# Mutating a nanobody against an Allisonella PAS domain-containing protein

The target is a PAS domain-containing protein from Allisonella: MPAALVICEANYQGRILFANQDAEQLYGCKDTSSPWMGKRWVDMIAPEEIPRVLAAIKTYRNRHGTKDMNGEYPGPRRPISLHLIKADGSRRKVNTLGRIVYNQHYGKIMFVLMFES

The starting nanobody, numbered sequentially along the chain, is: QVQLVESGGGVVQAGGSLRLSCAASGSISNIVRIAWYRQAPGNVRRLVAAILIGLGELNYEDSVRGRFTISRDNAENTVSLQMNSLKPEDTAIYYCNVELANPRRFTLIESWGQGTQVTVSS

Computed backbone of the complex, before any changes:
Amino acid sequence: MPAALVICEANYQGRILFANQDAEQLYGCKDTSSPWMGKRWVDMIAPEEIPRVLAAIKTYRNRHGTKDMNGEYPGPRRPISLHLIKADGSRRKVNTLGRIVYNQHYGKIMFVLMFES
Amino acid sequence: QVQLVESGGGVVQAGGSLRLSCAASGSISNIVRIAWYRQAPGNVRRLVAAILIGLGELNYEDSVRGRFTISRDNAENTVSLQMNSLKPEDTAIYYCNVELANPRRFTLIESWGQGTQVTVSS
Repeated sequence: MPAALVICEANYQGRILFANQDAEQLYGCKDTSSPWMGKRWVDMIAPEEIPRVLAAIKTYRNRHGTKDMNGEYPGPRRPISLHLIKADGSRRKVNTLGRIVYNQHYGKIMFVLMFES
Repeated sequence: QVQLVESGGGVVQAGGSLRLSCAASGSISNIVRIAWYRQAPGNVRRLVAAILIGLGELNYEDSVRGRFTISRDNAENTVSLQMNSLKPEDTAIYYCNVELANPRRFTLIESWGQGTQVTVSS
């Protein structure tokens, strides 16, 4: 099952480092340059939802991004529902599942899977 | 998973130019980063240049900045390294490297090319 993937720096003002084609389709970009260029992850979601999303990921942000004793990367165990702000300004409801992972080139990054219900 | 084929290496006089190419095939949709590394005899493999696919951000080793240019051709799924003003110190095996999100979605894995020799004579 294809899934929309976004990778961003694991911090409050984290830049979006990568978005695959499925994620670009959720954003509503048809065939132009990457719609994620220069954006932070907080810029891509409904502003009134940012405090809730930050609260949900706050406890994981300062971890090392390595697996715990149960083999799990840091992150919420259940999907977080939120609204993306699409390229045309309209909103799209998605579920997200994020995990913090250490990468040797970029430090702590967050993998975010997005899917519609 | 991903197959990488490098080309463009060879022997060149100091001050000359070469263009290396890396063609990627297979499951390429989740390539996050493409890079060139090099390994001189008796030394460890070192980063030369990298491109972060999503942002297009470029990183260069200080010694090649201004002389080498990494670029991507999305239509051909190739990444090139244009090497100008070559010096004998650039002599090395050059490797193409990709990082991809693996099928399990929460890790990056690396894939490496076979390497191509670049020799710069004085």

All structures and changes in binding described here are computed predictions, and none has been checked by measurement.

## F106M

For the F106M mutant, we'd expect stronger binding than the starting sequence gives. In CDR3, the phenylalanine lies against target Y73, R99, F111 and L113. Methionine gives up Y73, keeps the rest and adds P76 and G98, perhaps because a flexible chain follows this surface better than a ring. Elsewhere, binder N30 and E99 lose hydrogen bonds, while L55 reaches target R15, A101 meets target F18, and the R105 backbone bonds to target R99. This becomes the parent sequence.

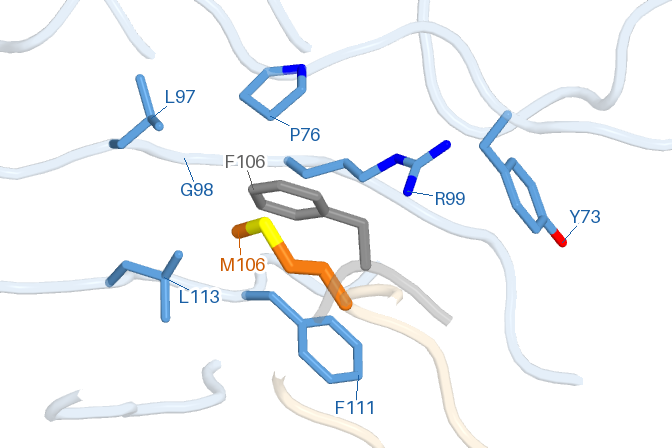
F106M, with the old side chain in gray, the new one in orange and target residues, including Y73, P76, R99 and F111, in blue. In every panel, a dashed line is a polar contact in that particular model; a bond that most other predictions lack is treated as absent in the text.

## E99Q/E110D

With E99Q/E110D, the nanobody is predicted to bind far less tightly than the parent sequence. In CDR3, E99 hydrogen-bonds to target N103, whereas glutamine only grazes N103 and H105. The shorter D110 loses a faint contact with target Q104, and binder L108 slips off N103. The lost hydrogen bond is a plausible cause, but the mutations aren't separated here. Neither is kept.

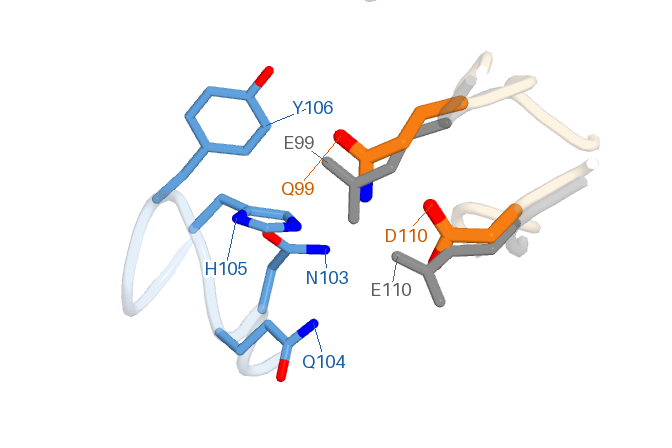
E99Q/E110D beside target N103, Q104, H105 and Y106.

## L52I/G54L

Predicted binding after L52I/G54L is on par with that of the parent sequence. Both sit in CDR2, where isoleucine rests on target Y106 as leucine does. G54 hardly reaches the target, while L54 covers target I16, L17, F18, W36 and M37. Binder L108 also trades target N103 for Y106. The contacts don't explain why the extra packing brings no gain, and the parent sequence stays.

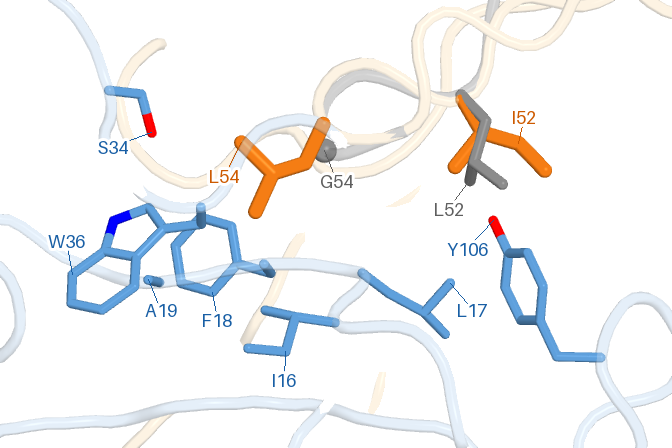
L52I/G54L with target I16, L17, F18, W36 and Y106.

## S29P/T107E

For S29P/T107E, the prediction is reduced binding. S29 in CDR1 brushes target F18, and proline loses that touch, although neighboring N30 settles onto F18. In CDR3, threonine and glutamate both just skim target F111. Proline may restrict the CDR1 backbone unfavorably, but this pair alone can't assign the loss. Both mutations are dropped.

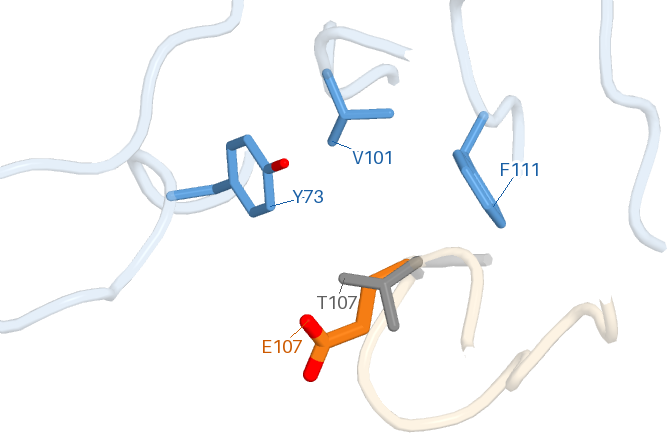
The T107E mutation of this pair, near target Y73, V101 and F111.

## L55D/R105E

We'd expect the L55D/R105E mutant to bind much more weakly than the parent sequence. L55 in CDR2 lies against target R15 and L17, and R105 in CDR3 bonds through its backbone to target R99. The mutant can't be placed reliably, so its contacts are unknown. A carboxylate would probably suit the leucine's site poorly, and the charge reversal at 105 may cost something too.

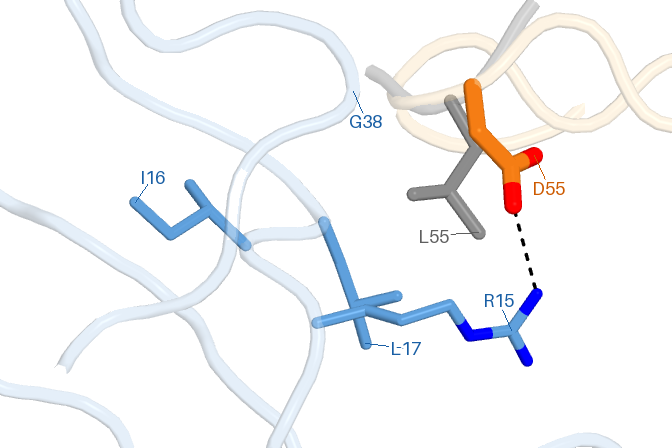
L55D beside target R15, I16, L17 and G38.

## T107E

With T107E alone, the modelled nanobody appears to bind about as tightly as the parent sequence. Either side chain makes only glancing contact with target F111, so the position seems peripheral. That points to S29P, alone or in combination, as the source of the earlier loss. T107E isn't carried forward.

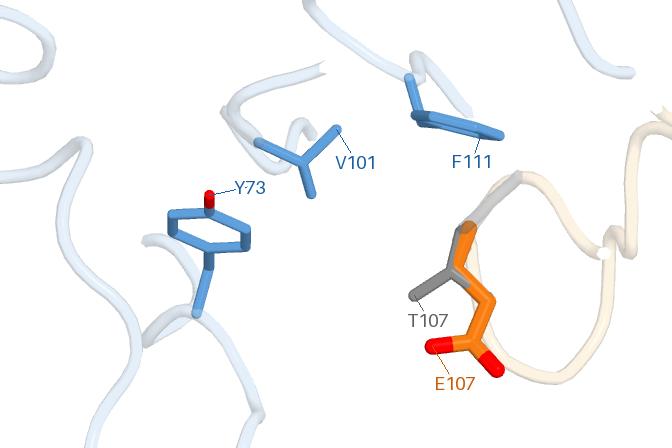
T107E with target Y73, V101 and F111.

## N30I

Computed binding after N30I is far worse than that of the parent sequence. This CDR1 asparagine only brushes target F18, yet the isoleucine mutant has no dependable binding mode. So light a contact doesn't account for the loss. Asparagine may support a loop conformation that a branched, nonpolar residue can't.

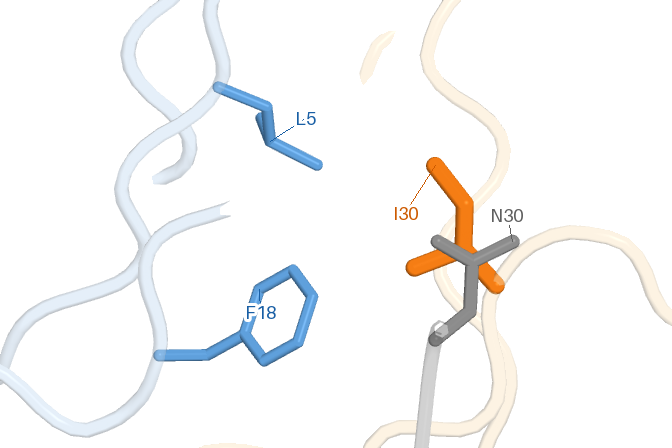
N30I near target L5 and F18.

## A101Y/R105D

The prediction for A101Y/R105D is sharply reduced binding. In CDR3, A101 sits against target F18, and the R105 backbone bonds to target R99. No trustworthy complex emerges for the mutant. Tyrosine may be too large for the alanine's space, but this is also another poor result with an acid at 105, so either mutation could be responsible.

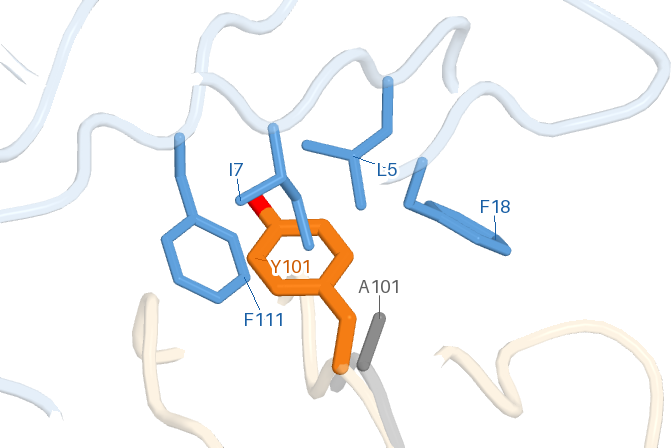
A101Y, laid onto the parent sequence's pose, with target L5, I7, F18 and F111.

## P103I

For the P103I mutant, we'd expect stronger binding than the parent sequence's. Proline and isoleucine at this CDR3 position both lean on target L5, and the new contacts appear elsewhere, with binder L55 and L108 each reaching target Y106. Isoleucine may cover the hydrophobic L5 better, or removing proline may let the loop settle differently. The parent sequence now carries P103I/F106M.

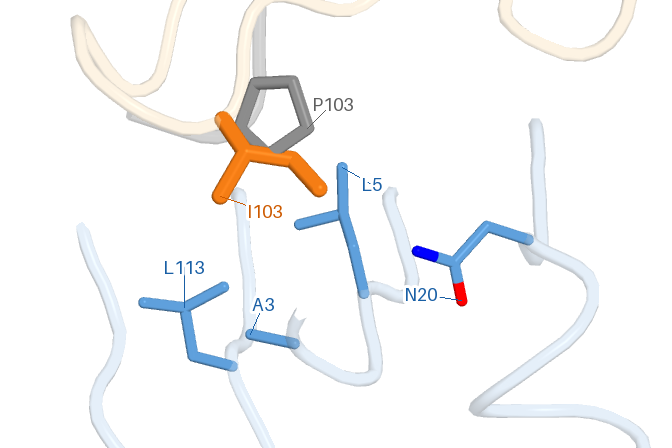
P103I among target A3, L5, N20 and L113.

## L108N

With L108N, the nanobody is predicted to bind much less tightly. L108 in CDR3 nestles among target N103, Y106, I109 and F111, and asparagine retains only F111. The side chains are similar in size, which suggests that a polar amide is a poor match for this largely hydrophobic patch. A contact gained between binder M106 and target G98 doesn't compensate.

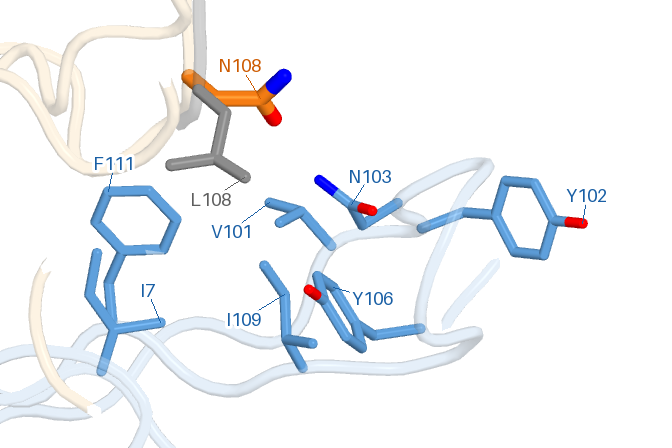
L108N with target N103, Y106, I109 and F111.

## E99V

Predicted binding after E99V is worse than that of the parent sequence, in which the glutamate hydrogen-bonds to target N103 and H105. Valine has no polar group to do so and merely grazes H105. Binder L55 and L108 also leave target Y106. New contacts from binder N30 to target F18 and from E110 to target Q104 seem insufficient to make up the difference.

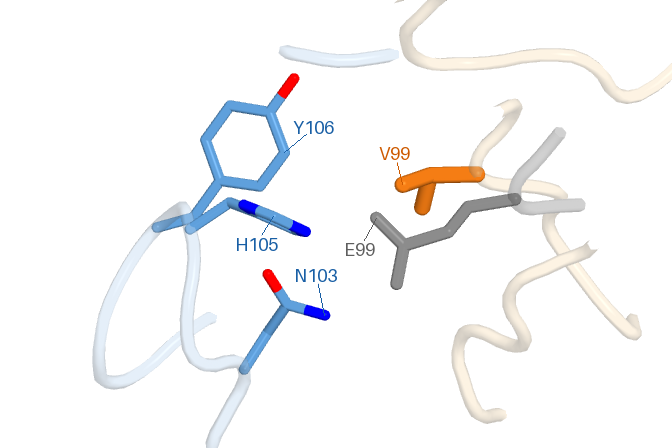
E99V beside target N103, H105 and Y106.

## E99R/L108P

For E99R/L108P, the computed result is a large drop in binding, with no reliable placement on the target. Arginine puts a long, positive side chain where glutamate bonds to target N103 and H105. Proline removes the leucine that fills the patch around target I109 and F111, and it constrains the CDR3 backbone. Either could be damaging, and their shares can't be separated.

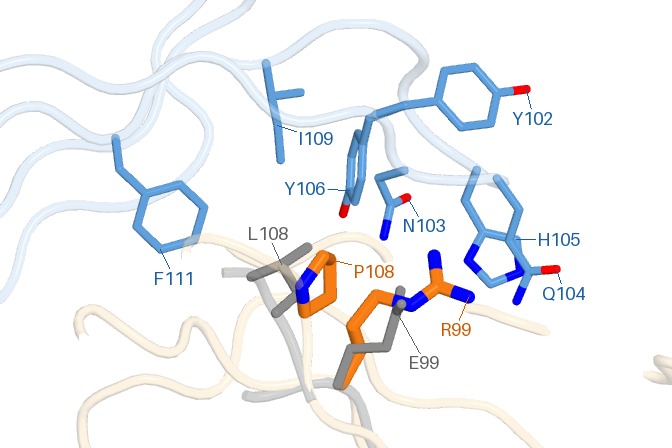
E99R/L108P, laid onto the parent sequence's pose, with target N103, H105, Y106, I109 and F111.

## E99F

We'd expect far weaker binding from E99F than from the parent sequence. The mutant's position on the target is uncertain, but phenylalanine can't reproduce the hydrogen bonds to target N103 and H105. Its bulk may explain why it fares worse than valine. Together, the mutations at 99 suggest that this site prefers a carboxylate.

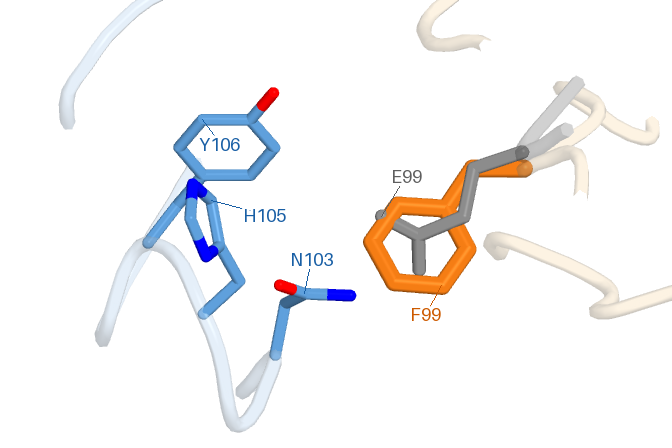
E99F with target N103, H105 and Y106.

## I53W

With I53W, the modelled nanobody appears to bind less tightly. I53 in CDR2 just reaches target M37, and tryptophan finds no lasting contact. Binder V32 and L55 lose target Y106, and L55 also loses target R15. The large ring may therefore disturb its neighbors while adding nothing of its own.

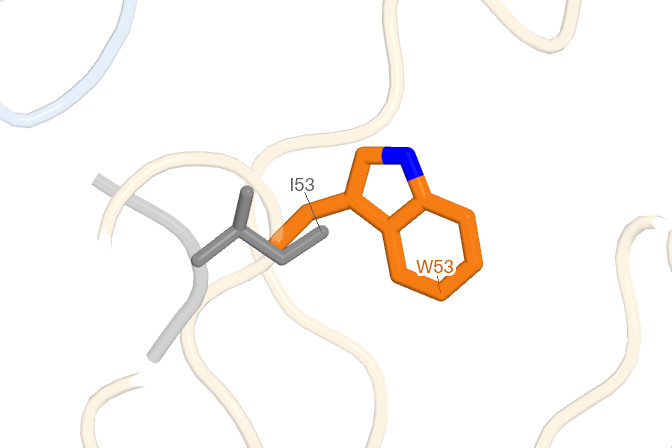
I53W, with no target residue close enough to be drawn.

## L55H

Binding after L55H is predicted to be far worse than that of the parent sequence. Leucine touches target R15, L17 and Y106, whereas histidine lies against R15 and G38. Binder V32 and L108 also come away from Y106, although M106 gains target P76. As with the earlier aspartate, a more polar residue seems unable to replace leucine against L17.

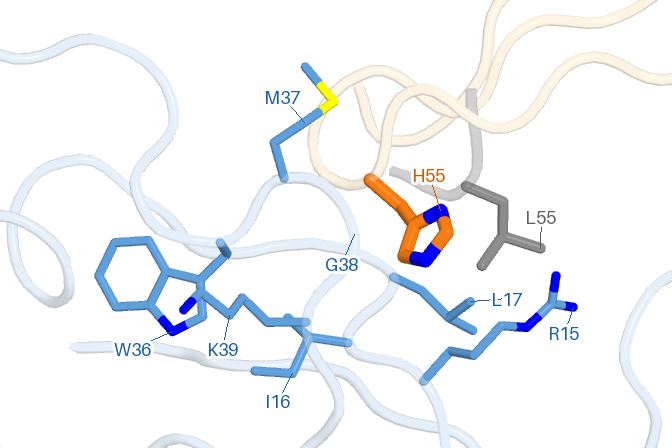
L55H among target R15, L17, W36, M37 and G38.

## L108Y

The prediction for L108Y is reduced binding. Tyrosine keeps target N103, I109 and F111, loses Y106 and adds I7 and V101. Other contacts form, including a hydrogen bond from binder N30 to target N20, but L55 leaves target R15 and Y106, and E57 loses its salt bridge to R15. Accommodating the ring may shift the nanobody at the expense of CDR2. The parent sequence remains P103I/F106M.

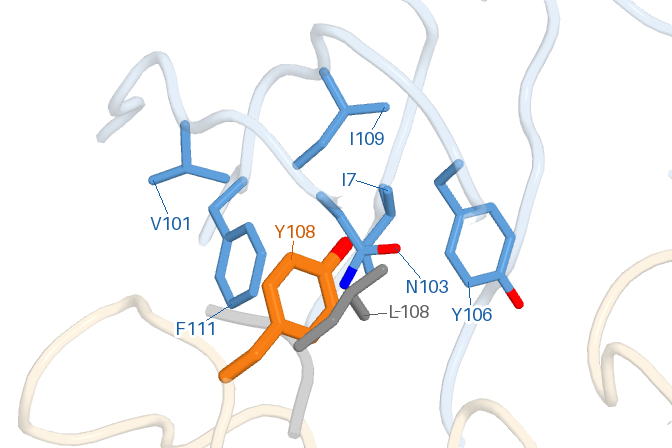
L108Y with target I7, V101, N103, Y106, I109 and F111.

## V32F/G54Q

For the V32F/G54Q mutant, we'd expect stronger binding than the parent sequence's. In CDR1, F32 keeps valine's contacts with target F18 and Y106 and extends to I7 and L17. In CDR2, glycine's backbone hydrogen bond with target L17 gives way to a glutamine that lies against F18 and W36 and bonds to the A19 backbone.

Binder L55 moves from target R15 and Y106 to W36 and M37, L108 releases Y106, and M106 picks up target P76. Fuller hydrophobic coverage and the new hydrogen bond could both help, but neither mutation is tested alone. Both are kept.

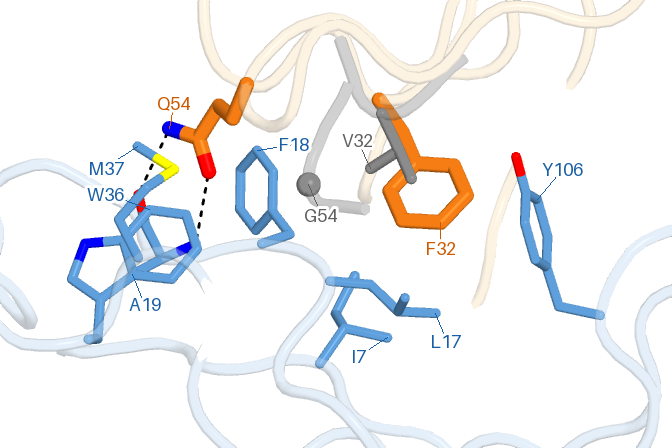
V32F/G54Q with target I7, L17, F18, A19, W36 and Y106.

## V32F/G54Q/P103I/F106M

The best design of the run combines these mutations and is predicted to bind far better than the starting nanobody, with a confidently modelled interface.

Its sequence is: QVQLVESGGGVVQAGGSLRLSCAASGSISNIFRIAWYRQAPGNVRRLVAAILIQLGELNYEDSVRGRFTISRDNAENTVSLQMNSLKPEDTAIYYCNVELANIRRMTLIESWGQGTQVTVSS

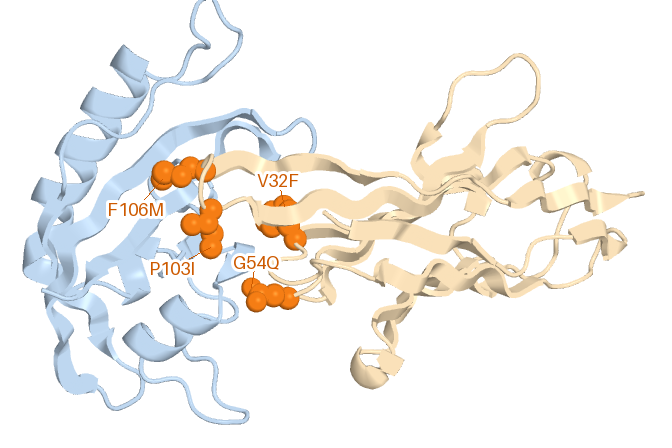
The whole final complex, with the target in pale blue, the nanobody in pale orange and the V32F/G54Q/P103I/F106M side chains as orange spheres.

## What this target wants from a binder

The predictions favor well-fitted hydrophobic side chains across the target's strands. In CDR3, that means isoleucine at 103 against target L5, methionine at 106 beside target R99, F111 and L113, and leucine at 108 against target I109 and F111. Around target L17, F18 and W36, they favor leucine at 55 and the pairing of an aromatic residue at 32 with glutamine at 54.

Polar contacts complete the modelled interface. The best supported is binder E99 with target N103, since every mutant that replaces the glutamate is predicted to bind more weakly. Binder R33 hydrogen-bonds to target H105, while E57 and R105 form salt bridges with target R15 and E72, respectively, though none of these is tested on its own.

The predictions argue against polar replacements at 55 or 108, large rings at 53 or 108, and isoleucine at 30. Proline at 29, tyrosine at 101 and acids at 105 are also suspect, although that evidence comes from paired mutations. Added bulk is favored only where it fits, since a side chain can touch more of this target and still leave predicted binding unchanged or weaker.